# Fitting a minibinder to a SpoU-type methyltransferase

The target is a bacterial protein containing a SpoU-type tRNA/rRNA methyltransferase domain. Its binding site consists mostly of loops, with a nonpolar patch bordered by charged side chains and exposed backbone.

Target sequence: MEKISSRKNRIICHMRAVASDPAYRSEVGQFICDGEKTLREAIEYGAEIVQVLWREGAHTDELPPETEQYCAPADLVEYASPLKSGPGPVFTVKIPQQSRDERIMRAIVIENLQDPGNVGTIIRSANAFDIDAVIMVGACADLYNPKTVRASMGAIFRQRVLRMSIDELDEFTRRQCLPLFGAALSDKAADIRNAELHRSAVAIGSEGRGLSRELLDICGGELIIPMNPHSESLNAAIAASVIMWEMSR

Starting binder, 89 residues: MSEDDRELLAVAERAAEAVRGGGGPSAEDWREFKRRAREGDAGEEAVETLRELAAEYAERPGLEVVAEWLRMYANMAAVLLEQRERRRR

Co-folded model of the target and the binder:
């Protein structure tokens, strides 16, 4: 196993760029993870692992021979890691190609959700509730932001995630025969519990502002989670999870 | 059944039957249905009738996709009807 001893090594520089620069991630088609549990999830689900940086004395036999494996002192592994004080191993993964051609029954649409933690939590919840696709619209946090990846708790390797414009979403839902509903902040929306959602798409917007007018214009109606009238709006990931639970019932 | 009920049903059935030729409903029919359900006075009878039509189509071999589309339209109309009722309170 090749040893790395310098912060200027090409592998270290590559890993730091994958961690910090969305344009670089897109250019090389890779994202980055940290942790032995996350690596096991990636292996189990057949993710295409490109490079692994181990702390000295650690390794696994489960990786394909074409996977590049390196070791380094703990300080250097921590330096390469997207996580503060990350334990390693640090590894890079090819960004998968996602197909739009499969019939889907349930989708969650997220519009303009800029907090990476919320996006990752929604991906985790979507996988847990057997949601066929998460569809990202507008200015969402980068799917492969290391915080998003970590918050997904390995679900990023299992969950189909698509990115669409609003016009693409309208065409997609039409072609899929999939009603699109908007989660509303207004008490004038229909009670989500009265809707038939086992074959549907439901969209959620940013906290406080909700969905854009343009996205609402393509929806087939608006749904509300009934709450105490004095309550603030829910956190986006919590709202999405409640909605996805209702969709799965 | 009111005139608004009949008009909503007519758009839904036309749009759903279009899938027999492939490609699904036109963007115009898709938008027309939503507009009529949102802005008109169609009621629960229209939703119930759409569901009955979907059930009838589902029993006929080769028409399952039309039944699926009619059911989708019924589900959207039900949401829009409830939304309209809440706005009138």

All structures and outcomes here are computed, and none has been checked by experiment. Each variant makes one or two replacements in the working design, the best binder so far. The binder meets the target mainly through its second and fourth helices.

## Along helix 4 and across to helix 2

The first variant combines V65→R and W69→M in helix 4. V65 has no steady partner, while W69 rests against target C177. The predicted consequence is better binding, and both replacements enter the working design. M69 keeps the C177 contact, R65 grazes target R175 and C177, and binder P25 now leans on target R174. Flexible methionine may fit here better than a bulky indole, but neither replacement can be credited alone.

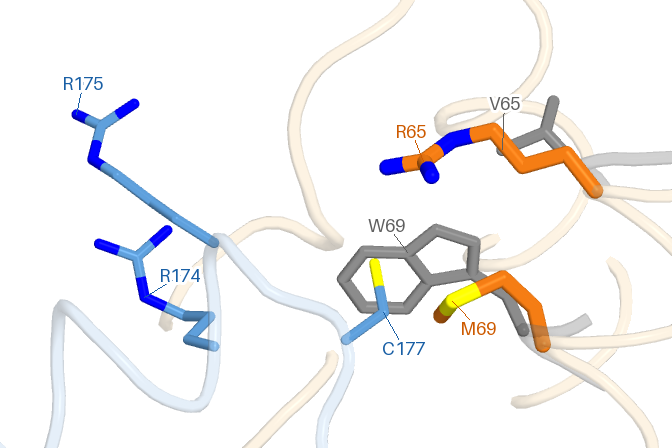
V65→R and W69→M beside target R174, R175 and C177, with old side chains gray, new ones orange and target residues blue. In every panel, a dashed line is a polar contact in that particular model; the text follows the consensus of the predictions, so the two can differ.

Q83→K replaces a glutamine that lies against target A189, G221 and E222 and hydrogen-bonds to the E222 backbone. What this does is sharply reduce predicted binding. K83 forms a salt bridge with E222 but loses the other contacts, suggesting that a close fit to the backbone matters more than charge pairing.

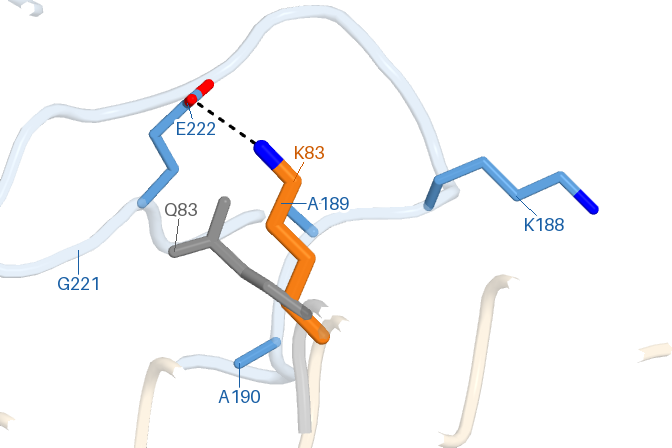
Q83→K with target K188, A189, A190, G221 and E222.

Next come R38→E in helix 2 and M72→L in helix 4. R38 hydrogen-bonds to the backbone of target C219, and M72 covers target C177, L178 and P179. The pair leaves the binder about equally potent in the model and is not kept. E38 has no steady contact, while L72 covers the same three residues, so another nonpolar side chain seems able to serve there.

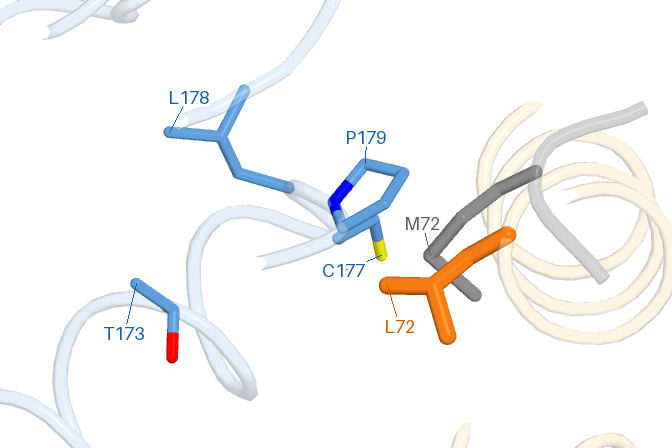
M72→L with target T173, C177, L178 and P179.

R38→H changes the same arginine, now together with R87→Q, where the original side chain touches target K188. Afterward, the computed affinity is about the same, and the working design stands. H38 loses the bond to C219, and Q87 still touches K188. Neither arginine appears essential.

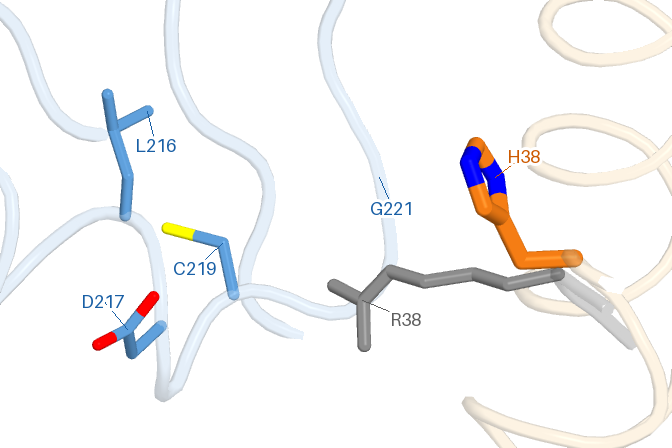
R38→H near target L216, D217, C219 and G221.

## The nonpolar patch and its borders

V79→M alters a helix 4 valine seated against target F181, G221 and L223. The binder is predicted to hold on far more loosely than the working design. M79 lies against target A190, N194 and A195 instead, and binder M72, N75 and E82 each lose a contact. The longer side chain probably cannot be accommodated without disturbing its neighbors.

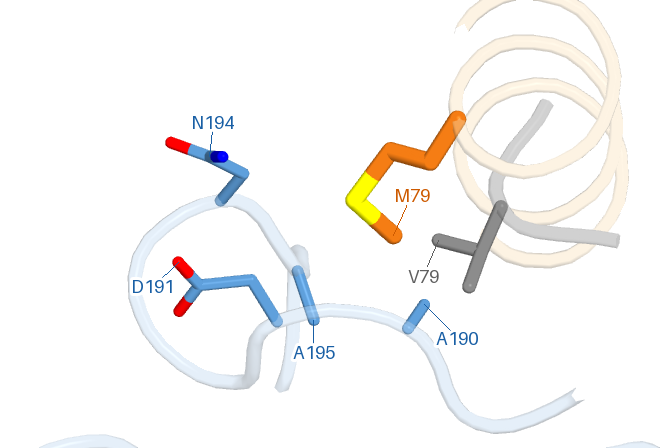
V79→M, with the old binder laid onto the new pose, near target A190, D191, N194 and A195.

V79→M returns alongside R86→S. R86 touches target K188 and hydrogen-bonds to the backbone of target D187 and A189. The consequence is much worse modelled binding. This time M79 keeps the valine's partners and adds A195, but S86 only brushes K188, and binder E82 loses its hold on target A190, D191 and N194. Either replacement may contribute, although E82 is disturbed in both methionine variants.

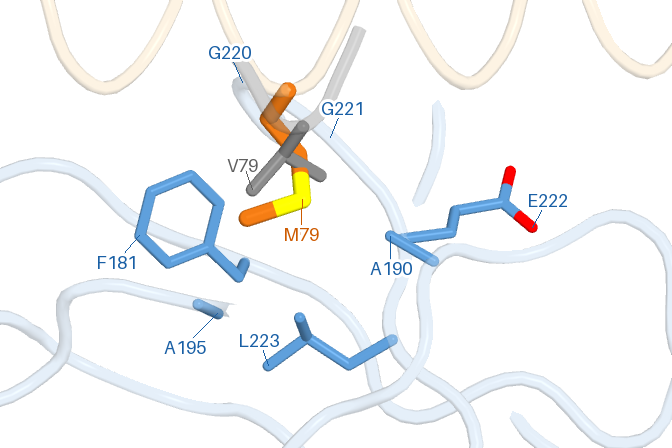
V79→M among target F181, A195, G221, L223 and their neighbors.

V79→W and Q83→D together change the valine on target F181 and the glutamine on target E222. Their effect is to reduce predicted binding greatly. The model cannot place this binder reliably, so contacts offer no explanation. Crowding by tryptophan and repulsion between aspartate and E222 are both plausible. The working design keeps V79, Q83 and R86.

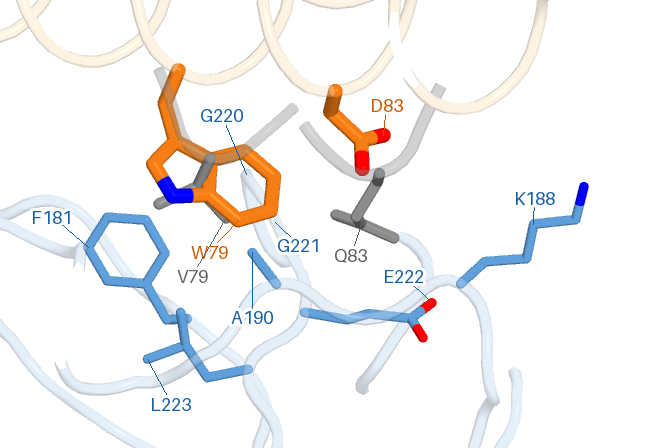
V79→W and Q83→D with target residues including F181, G221, E222 and L223.

R87→M removes the charge from the side chain resting on target K188. It is expected to leave the binder equally potent and is set aside. M87 rests on K188 too, which suggests that this contact depends on the hydrocarbon part of the side chain.

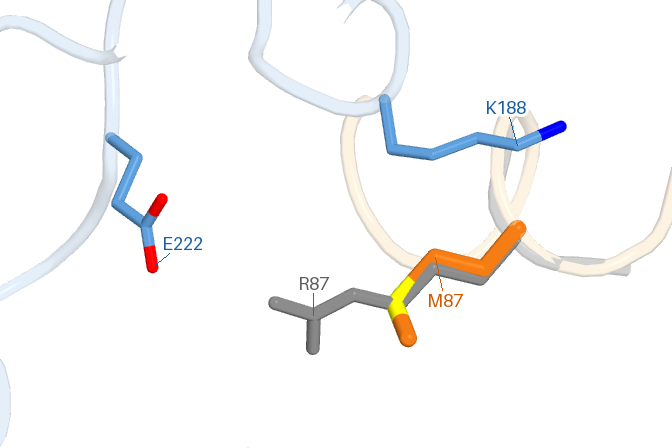
R87→M beside target K188 and E222.

N75→H replaces a helix 4 asparagine lying against target E196. The predicted affinity is lower, so N75 stays. H75 keeps that contact and even adds a hydrogen bond to E196. The contacts do not explain the loss, and they show that an extra hydrogen bond need not improve a design.

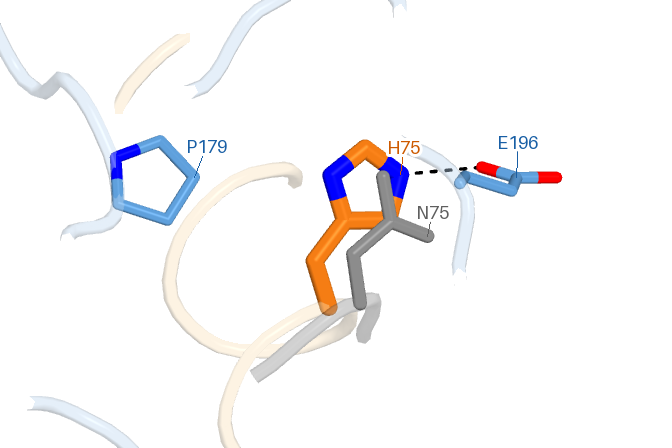
N75→H beside target P179 and E196.

## Helix 2 and the edges of the site

R38→L puts a nonpolar residue in place of the arginine bonded to the backbone of target C219. The modelled binder holds on more tightly, and L38 joins the working design. Leucine has no steady target contact, but its neighbors shift. Binder W30 leaves target R174 for C219 and G220, while binder K34 trades its contacts with target I218 and G220 for a backbone hydrogen bond to L216. The glutamate and histidine variants also lose the arginine's bond, without a gain, so the benefit may come from leucine's helix preference or its fit within the binder.

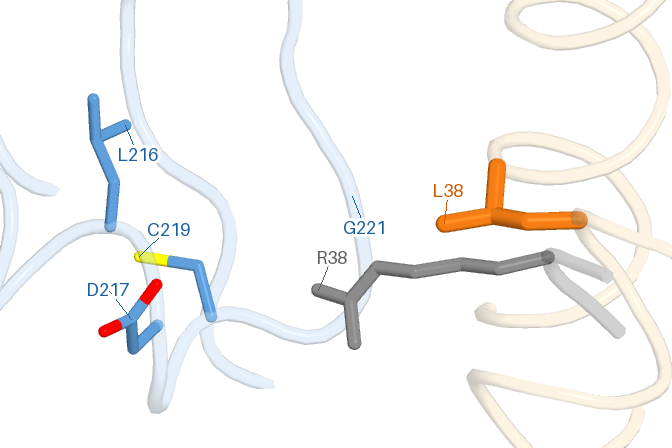
R38→L near target L216, D217, C219 and G221.

A27→G removes a helix 2 methyl group that just reaches target D170 and R174. Predicted binding holds steady, and alanine stays. G27 skims only R174, so the methyl group probably adds little to the interface.

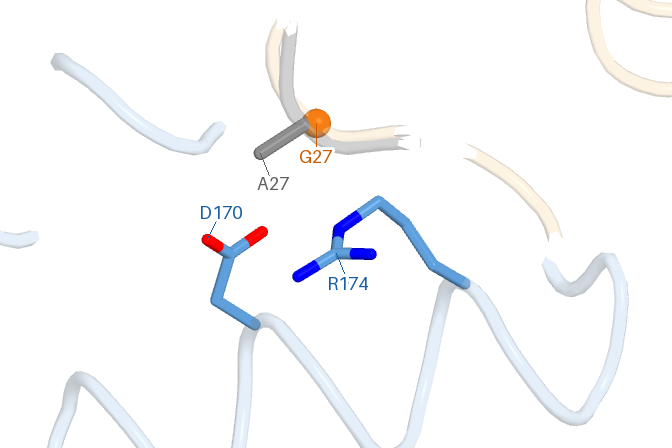
A27→G beside target D170 and R174.

R87→K retains the positive charge at the position touching target K188. What it does is leave computed binding as it was, and it is not adopted. K87 makes the same contact, presumably through its similar hydrocarbon stem.

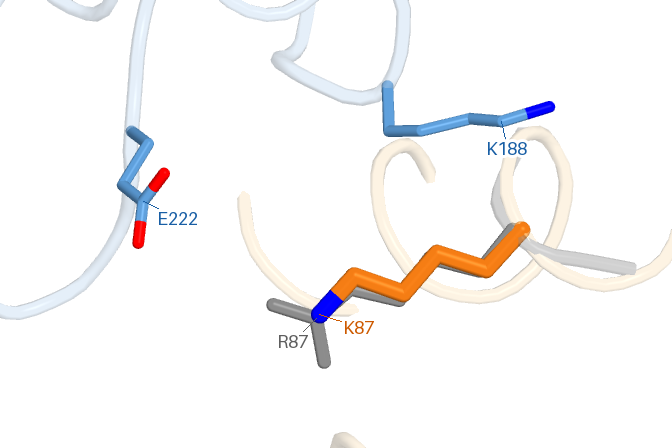
R87→K beside target K188 and E222.

E68→V replaces a helix 4 glutamate that forms a salt bridge with target R103. The binder is predicted to be about as potent as before, and E68 remains. V68 loses the bridge and only grazes target C177 and R199. An ion pair at the edge may be worth little because water competes for both charges.

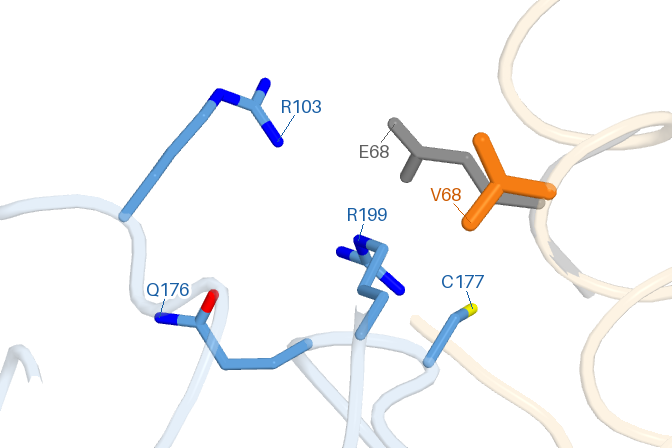
E68→V with target R103, Q176, C177 and R199.

W30→D exchanges a large helix 2 ring, now spread over target D217, I218, C219 and G220, for a small acid. The computed affinity is higher, and D30 is carried forward. It lies against target R174, though also near the like charge of target D170. Binder K34 gives up backbone hydrogen bonds to target L216, D217 and C219, regains the one to I218, and settles against C219 and G220. Removing the ring may let helix 2 seat better, and R174 may offset the repulsion.

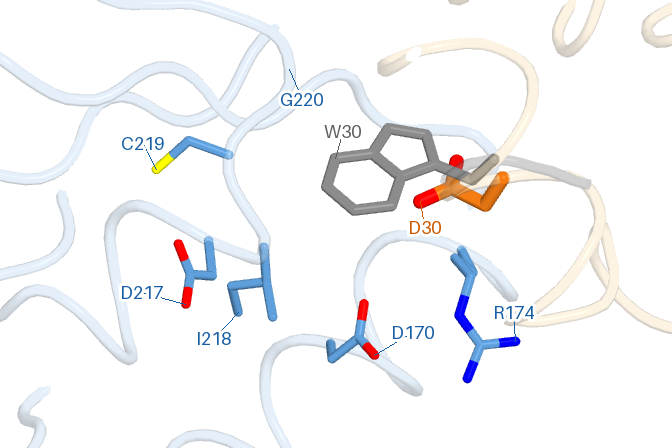
W30→D with target D170, R174 and D217 through G220.

R87→I places a branched side chain where arginine touches target K188 and now also forms a salt bridge with target E222. The binder is predicted to hold on about as tightly, so the working design is unchanged. I87 keeps only the K188 contact, implying that this salt bridge is also dispensable.

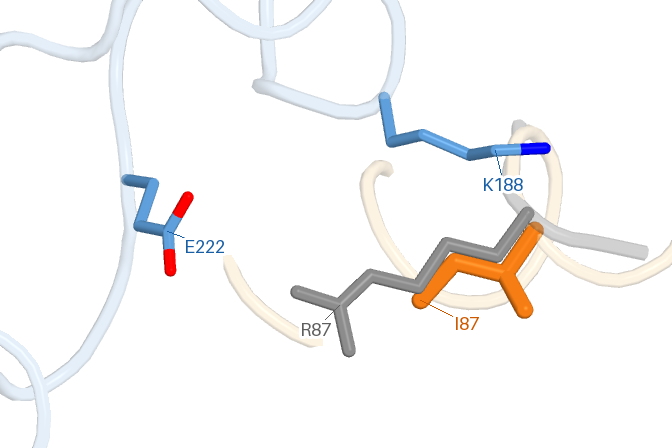
R87→I beside target K188 and E222.

G24→D, at a loop glycine that lightly brushes target R174 and R175, is paired with R87→W, at the arginine contacting K188 and E222. Modelled binding holds, and neither is kept. D24 rests on R175, W87 scarcely reaches K188, and binder P25 no longer leans on R174. Small gains and losses may cancel, or both positions may matter little.

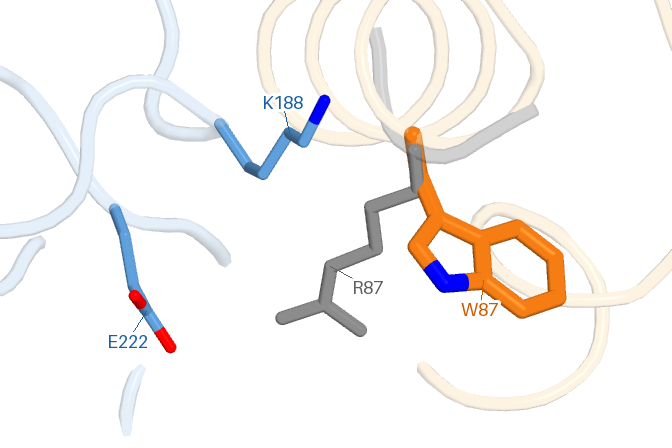
R87→W beside target K188 and E222.

## The whole interface

The best design carries W30→D, R38→L, V65→R and W69→M, and its predicted binding is far better than that of the starting binder.

Final sequence: MSEDDRELLAVAERAAEAVRGGGGPSAEDDREFKRRALEGDAGEEAVETLRELAAEYAERPGLERVAEMLRMYANMAAVLLEQRERRRR

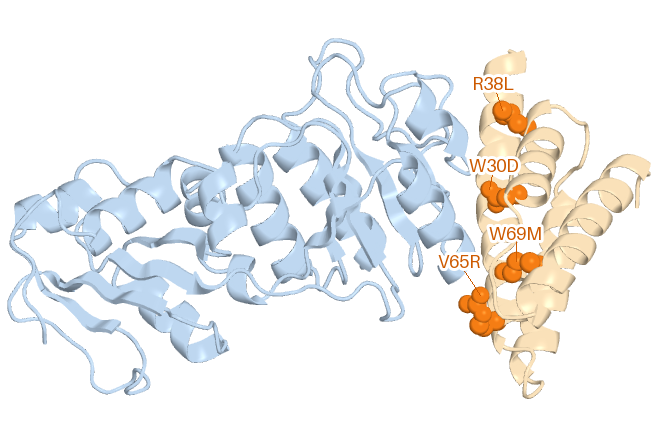
The final complex, with the target pale blue, the binder pale orange and side chains that differ from the start as orange spheres.

The predictions favor a binder whose helix 4 lays nonpolar side chains, M69, M72, M76, V79 and L80, across target C177, P179, F181, G220, G221 and L223. Position 79 does best with compact valine, while position 72 appears to accept leucine. Beside this patch, binder E82, Q83 and R86 hydrogen-bond to the target's backbone, although only Q83 is tested alone. On helix 2, the models prefer aspartate at 30 and leucine at 38, with K34 between them reaching the backbone of target I218.

Binder position 87 tolerates varied chemistry, and positions 27 and 68 seem permissive on thinner evidence. The predictions argue against larger side chains at 79, histidine in place of N75, and trading the neutral, backbone-binding Q83 for a charged residue.